# Side-chain swaps in a minibinder against an archaeal peroxiredoxin

The target is a thioredoxin-dependent peroxiredoxin from Archaea.

Target sequence: MLREGEEAPDFELPSSSGVAIRLSQFRGRNVVIFFYPKDGSPGCTVENCLIRDRLREFEELDSVVLGISRDSVESHRKFASRHGLAHYLLSDVVGDVIRRYGALGLFGITKRVTYIIDRQGRVSKIIRSLDPRRHVDEALDFLRVNLNL

Starting binder: RDASFDAELIRLLRLAASDPGAAEAALKKWLSQMSRDELERLFQRARRMLKKRREESSDRALIEFLSDVIDFIHFHVFEQGPLETDRYRLFQ

Modelled complex:
């Protein structure tokens, strides 16, 4: 199980932007990864729309936001278009990255878990909650207090 | 009725160790036979069991299984409607 203080496993995944995203390309900036179950579900819609509404706050804290689910790139593009989402949505159809981050359940459901990764690529905070609002609020609070430089 | 939930959860854990697909099918069938009130009670019972086992730092397989059951119920039963403040009280 991945822990705070450990190096975050690197990965490369296709994204809603049409450009493959590698985690290590963001060294020097904070990275916030929102793992979520499925595009279009009510909870995931709330979470991603809250990210959309507060994306400028993440950017002002020199932080990159990634959403990761098992949905296809096409699903992500439609979801982003429908809701005006501007952050990267990464597609892990097989679930290998989700599994490496301890976010893949026995029944194939992606857990709602958020990782905050510091500028050196280490896990600084793991947020586990079924409540999508807590993920966004706590991530911003943590960045402001602990990683705002 | 909590003992009945516990026994079935343990049975499903044992089944999942040998046949995860059968365990998933059995879980779906079990949940389909429950009222909304029963589903809420099972959900809260599983969360209480999970909290206790994490505090004891033992039985990693049970901890992981309970987390998966909680996520399954949350995603398939509770998260399927419009989001309201009351739905998130179950996260307390």
């Amino acid at each position: 199980m991945l822990r705070e203080g450990e190096e975050a496993p690197d990965f490369e995944l296709p994204s809603s932007s049409g450009v493959a995203i590698r985690l290590s390309q963001f060294r020097g900036r904070n990275v916030v990864i929102f793992f979520y179950p499925k595009d279009g579900s009510p909870g995931c819609t709330v979470e991603n729309c809250l990210i959309r509404d507060r994306l400028r706050e993440f950017e002002e804290l020199d932080s990159v936001v990634l959403g990761i689910s098992r949905d296809s790139v096409e699903s992500h593009r439609k979801f982003a278009s429908r809701h005006g989402l501007a952050h990267y949505l990464l597609s892990d159809v097989v679930g290998d990255v989700i599994r490496r981050y301890g976010a893949l359940g026995l029944f194939g459901i992606t857990k709602r878990v958020t990782y905050i990764i510091d500028r050196q690529g280490r896990v600084s905070k793991i947020i586990r909650s079924l409540d999508p609002r807590r993920h966004v609020d706590e991530a911003l609070d943590f960045l402001r207090v602990n990683l705002n430089l | 009725r909590d003992a009945s939930f516990d026994a079935e959860l343990i049975r499903l854990l044992r089944l999942a160790a040998s046949d995860p697909g059968a365990a998933e099918a059995a879980l779906k069938k079990w949940l389909s036979q429950m009222s909304r009130d029963e589903l809420e009670r099972l959900f809260q019972r599983a969360r209480r069991m999970l909290k206790k086992r994490r505090e004891e730092s033992s039985d990693r397989a049970l901890i992981e299984f309970l987390s998966d059951v909680i996520d399954f119920i949350h995603f398939h039963v509770f998260e399927q409607g419009p989001l309201e403040t009351d739905r998130y009280r179950l996260f307390q």

All structures and outcomes here come from computational prediction, and no binding was measured.

## Helices 2 and 4 across the target surface

The first variant is P20A/D68Y, and its predicted binding deteriorates sharply relative to the starting design. Binder P20 originally rests against target L106, while binder D68 lies along G105–F107, hydrogen-bonds to the L106 backbone and forms a salt bridge with K111. The variant cannot be placed reliably on the target. Tyrosine cannot supply that charge pair, a possible cause, although P20A may contribute.

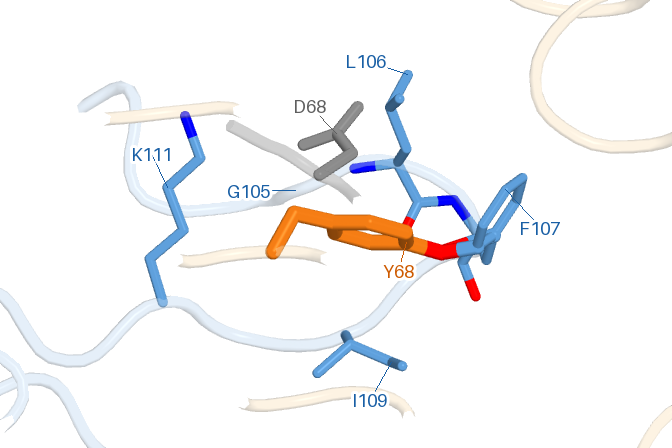
D68Y beside target G105, L106, F107, I109 and K111, with the old side chain in gray, the new one in orange and target residues in blue. Throughout, dashed lines are the polar contacts of just the one model drawn; the text goes by what most predictions agree on, which may be fewer bonds.

With E24D/F72Q, the predicted affinity falls steeply, and no dependable complex emerges. In the starting design, both binder residues contact target F107, and F72 also reaches I109. A shorter acid and a polar amide may cover these hydrophobic side chains poorly.

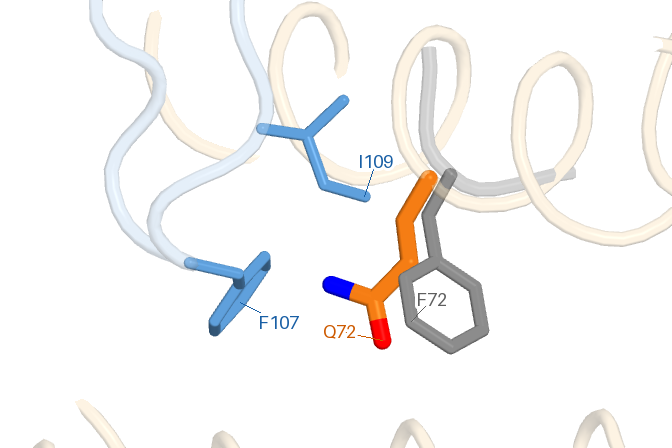
F72Q with target F107 and I109.

The modelled interface after K28G/E64Q is plausibly more stable, and this variant becomes the incumbent. Neither original residue holds a steady contact, whereas G28 grazes target F107 and Q64 grazes M1 and K111. The binder shifts: its L27 meets target L106, its I70 meets L130, and its R60 approaches the like-charged R3. Binder P20 and F65 leave L106, and S67 loses its hydrogen bond to K111. The gain may reflect this reseating more than either new contact.

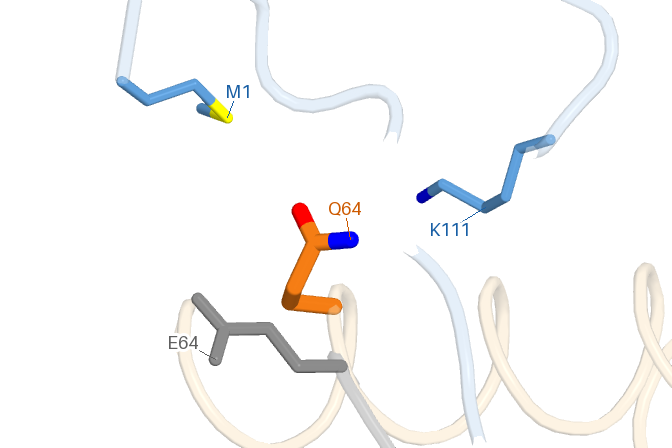
E64Q with target M1 and K111.

Against the target, F5H/D71S is predicted to perform worse than the incumbent. Binder position 5 has no lasting contact in either form. Serine at 71 still touches target K111 but lacks aspartate's salt bridge, suggesting that the charge matters here.

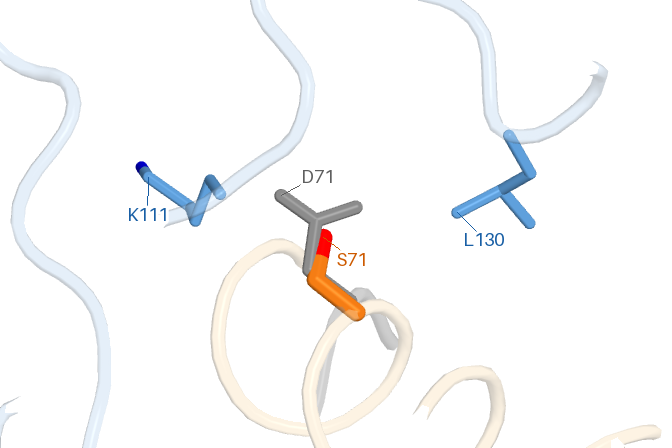
D71S with target K111 and L130.

For D71K/Q80M, predicted binding deteriorates greatly, leaving no trustworthy placement. Binder Q80, in a loop, only brushes target P42 in the incumbent. D71K sets a positive charge where an acid pairs with target K111, so repulsion could explain a larger loss than with serine.

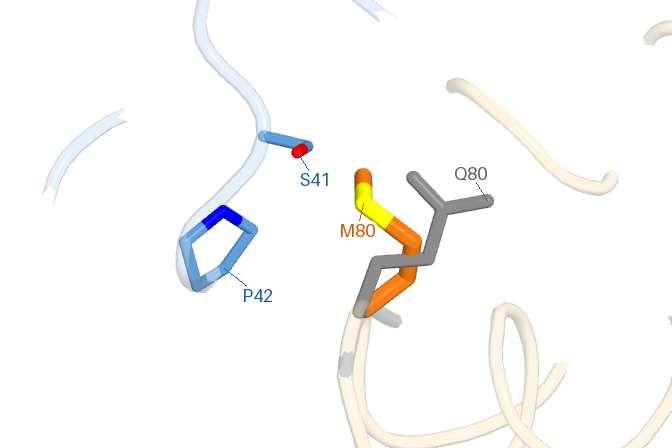
Q80M with target S41 and P42.

With E24W/F75Y, the computed affinity drops far below the incumbent's, and the docking is uncertain. Before the swaps, binder E24 contacts target F107, and F75 nestles against P37, S41 and I109. Tryptophan's bulk or tyrosine's added hydroxyl may be hard to accommodate, but their effects cannot be separated.

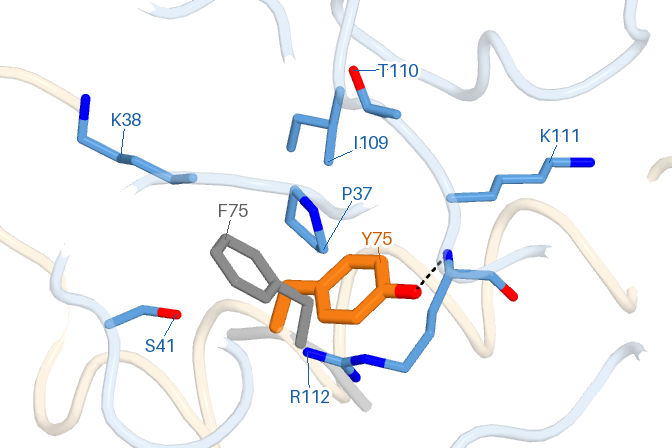
F75Y with target P37, K38, S41 and I109–R112.

## Helices 3 and 4 near target L130 and R3

After R47I/I70S, the predicted interface is plausibly less stable. Binder R47 skims target L130 and I70 sits against it, while neither replacement keeps a steady contact. Reduced cover of this leucine probably contributes.

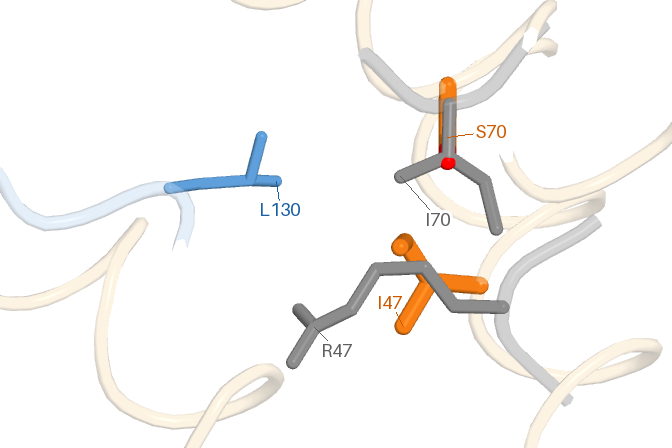
I70S and R47I with target L130.

The R60P/H76M variant is predicted to perform far better than the incumbent and replaces it. Proline removes the positive charge near target R3, and methionine gives up histidine's faint contact with I109; neither engages the target steadily. Binder E79 gains hydrogen bonds to target S41 and the G43 backbone, while binder L27 and F72 leave L106 and I70 leaves L130. Relieved repulsion and better polar anchoring may together account for the gain.

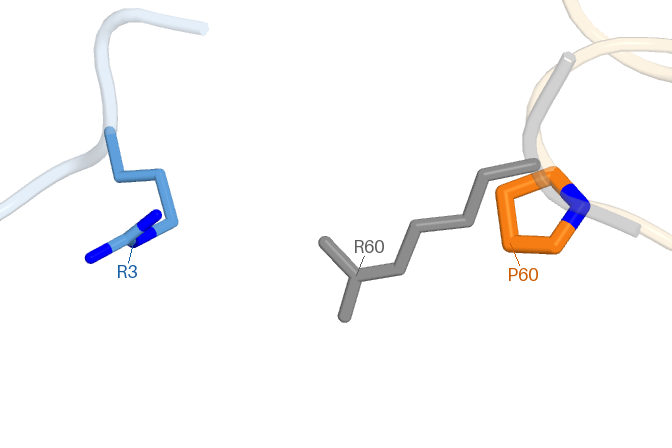
R60P with target R3.

## Around target L106, F107 and I109

For E24I/F91Y, predicted binding persists essentially unchanged, and the incumbent stays. Like glutamate, isoleucine at binder position 24 contacts target L106 and F107, but it cannot make the hydrogen bond to the F107 backbone. Position 91 remains unengaged. Binder L83 and Y88 lose contacts with target P42 and G43, respectively, so these and the hydrogen bond appear dispensable here.

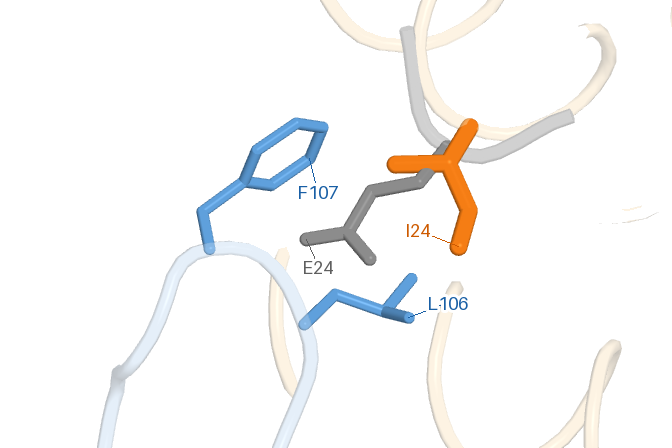
E24I with target L106 and F107.

With F72T/F75T, the predicted affinity falls. Binder position 72 keeps target F107 but loses I109, and position 75 keeps I109 but loses P37. Binder E79 gains a hydrogen bond to the target C44 backbone and F91 reaches F107, while V69, L83 and Y88 lose contacts. Removing both rings may leave too little hydrophobic cover.

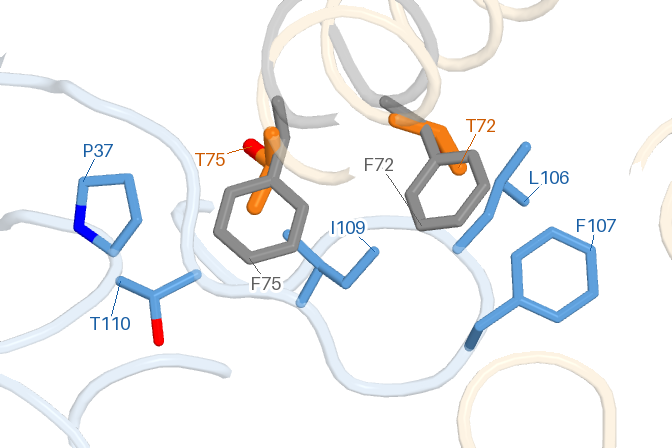
F72T and F75T with target P37, L106, F107, I109 and T110.

The modelled interface after D68M/E84W is plausibly far less stable. Methionine at binder position 68 still meets target L106 but forfeits the K111 salt bridge, and W84 loses glutamate's marginal contact with P42. The binder moves, bringing its F72 onto L106 and breaking contacts at V69, L83 and Y88. Together with D68Y, this points to a need for the acid, although neither swap is tested alone.

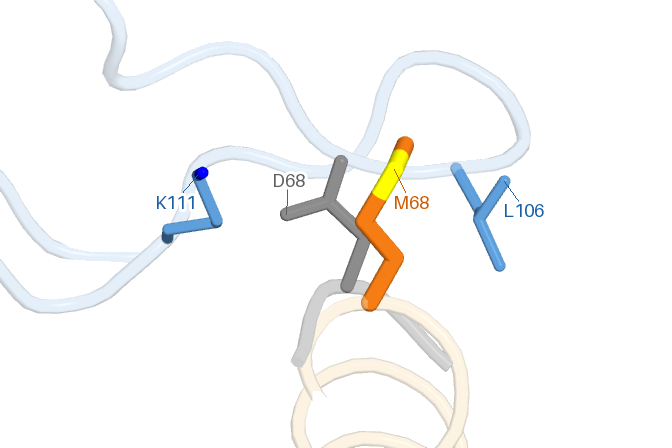
D68M with target L106 and K111.

V69F/E84Q is predicted to perform worse against the target than the incumbent. Binder V69 fits against target L106, which the larger phenylalanine only grazes, and binder F72 moves onto that leucine. Binder Q84 and L83 both end up without steady contact with target P42. The ring may be too bulky for position 69.

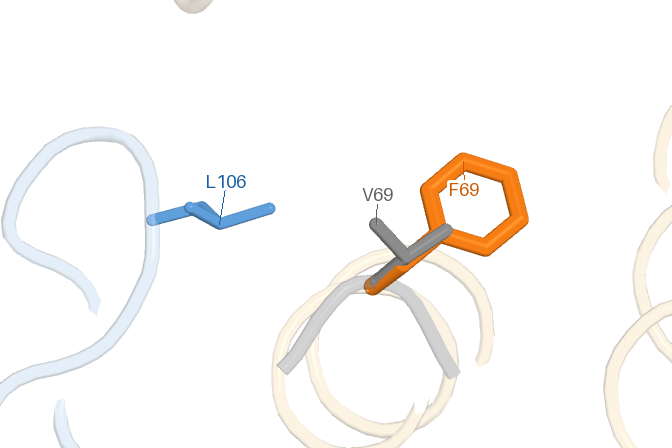
V69F with target L106.

For F72T/Q80L, predicted binding improves, making this the new incumbent. Threonine at binder position 72 retains both target F107 and I109, and position 80 has no steady contact before or after. Binder L90 now reaches F107 and I109, and F91 reaches F107, although V69, L83 and Y88 lose contacts. The smaller side chain may make room for helix 5. The contrast with F72T/F75T suggests that F75T is costly there, though Q80L may also help here.

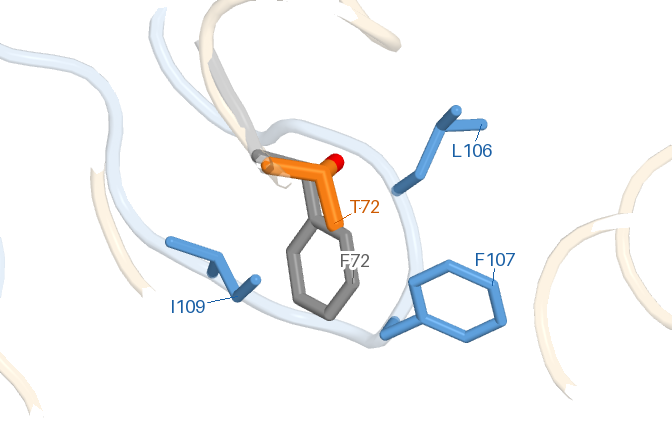
F72T with target L106, F107 and I109.

With E24I/T85A, the computed affinity stays about where it was, and the swaps are not retained. Binder I24 again preserves contact with target L106 and F107 without the backbone hydrogen bond. Position 85 stays unengaged, and binder F65 loses its hold on L106. Nonpolar contact at 24 again seems sufficient.

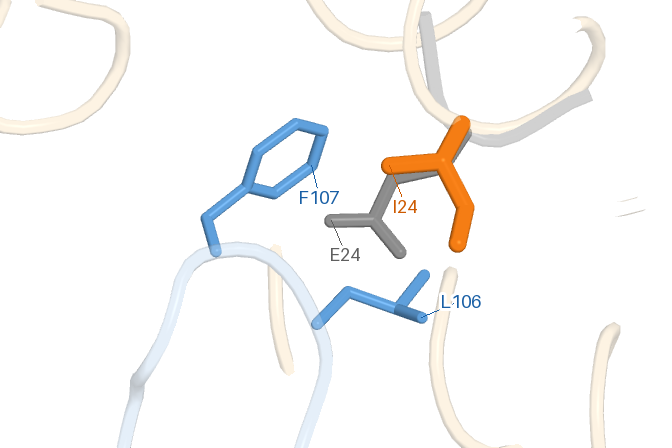
E24I with target L106 and F107.

## Target S41, R112 and F107

After F75M/E79K, the predicted interface is plausibly much less stable, with no credible binding geometry. In the incumbent, binder F75 contacts target P37, K38 and I109, while E79 hydrogen-bonds to S41 and the G43 backbone and pairs with R112. Lysine would likely repel that arginine, and losing the ring may add to the cost.

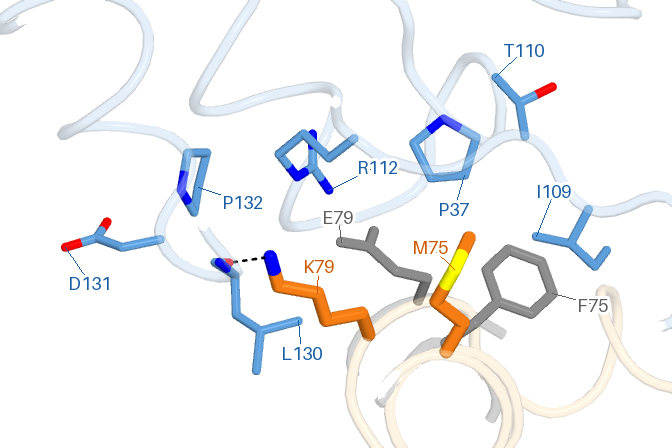
E79K and F75M with target P37, I109, T110, R112 and L130–P132.

The E79D/F91Y variant is expected to bind less well than the incumbent. Binder D79 keeps the hydrogen bonds and the salt bridge to target R112 and adds a bond to the C44 backbone, but it fits less closely against G43. Binder Y91 meets target L130 instead of F107, while T72 loses I109 and L90 loses F107. The cost may lie in this looser hydrophobic packing as much as in the shorter acid.

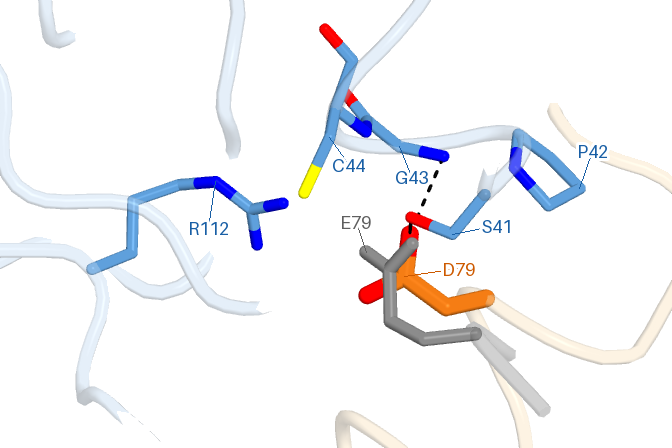
E79D with target S41, P42, G43, C44 and R112.

For E24R/L27F, predicted binding deteriorates markedly. Binder R24 still contacts target L106 and F107, and F27 still contacts F107. The hydrogen bond from position 24 disappears, as does binder T72's contact with target I109. Since E24I variants tolerate losing that bond, the contacts do not explain so large a drop.

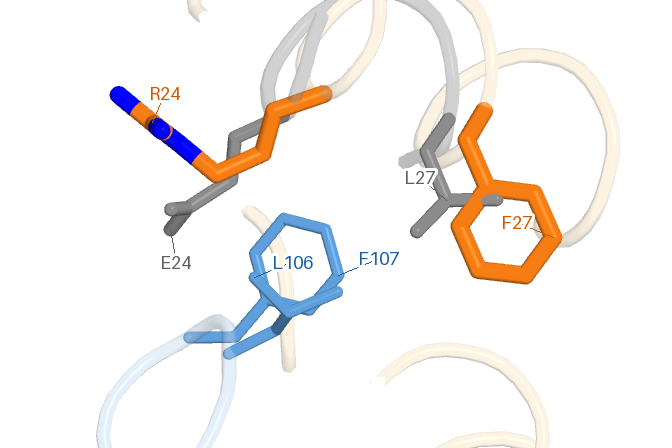
E24R and L27F with target L106 and F107.

With E24V/E79S, the predicted affinity falls. Binder V24 keeps target F107 but loses L106 and the backbone hydrogen bond, and binder F65 also leaves L106. Binder S79 only brushes target P37, K38 and S41, without glutamate's hydrogen bonds or salt bridge. Both side chains seem too short, and serine also lacks the charge.

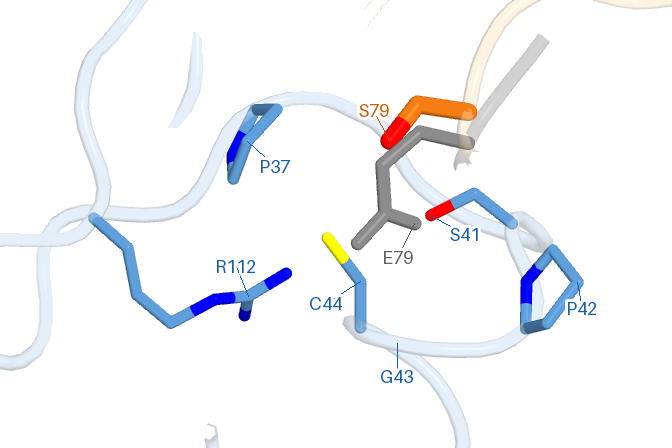
E79S with target P37, S41–C44 and R112.

## The final interface

The best design carries K28G/R60P/E64Q/F72T/H76M/Q80L. It is predicted to bind far better than the start, with a confidently modelled interface.

Final binder: RDASFDAELIRLLRLAASDPGAAEAALGKWLSQMSRDELERLFQRARRMLKKRREESSDPALIQFLSDVIDTIHFMVFELGPLETDRYRLFQ

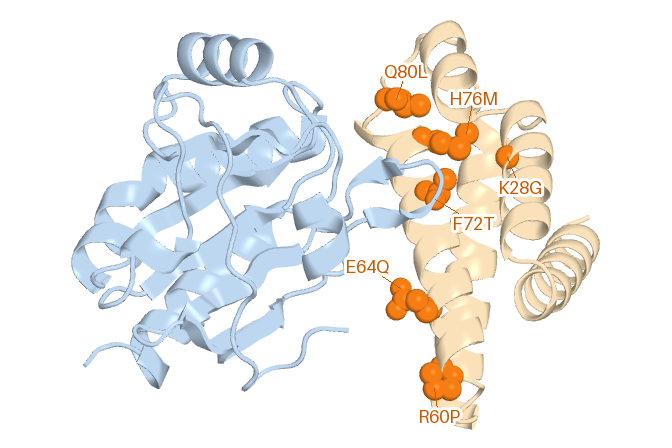
The final complex, with the target in pale blue, the binder in pale orange and side chains that differ from the start as orange spheres.

Because every variant pairs two swaps, individual preferences remain inferences. The predictions favor broad nonpolar cover of target L106, F107 and I109, supplied by binder E24, L27, F65, T72, L90 and F91. Position 24 accepts glutamate or isoleucine. Threonine suits position 72 alongside L80 and F75, whose phenylalanine ring is preferred against target P37, K38 and I109. Binder F43 and H74 cover target L130.

The predictions also favor acids facing the target's basic residues: aspartate at binder position 68 for K111, and glutamate at 79 for R112, S41 and the G43 backbone. Aspartate at 71 is worth keeping, although it is not among the final contacts. A binder should avoid positive charge near target R3, K111 and R112, and added bulk at its own positions 24, 27 and 69 is suspect.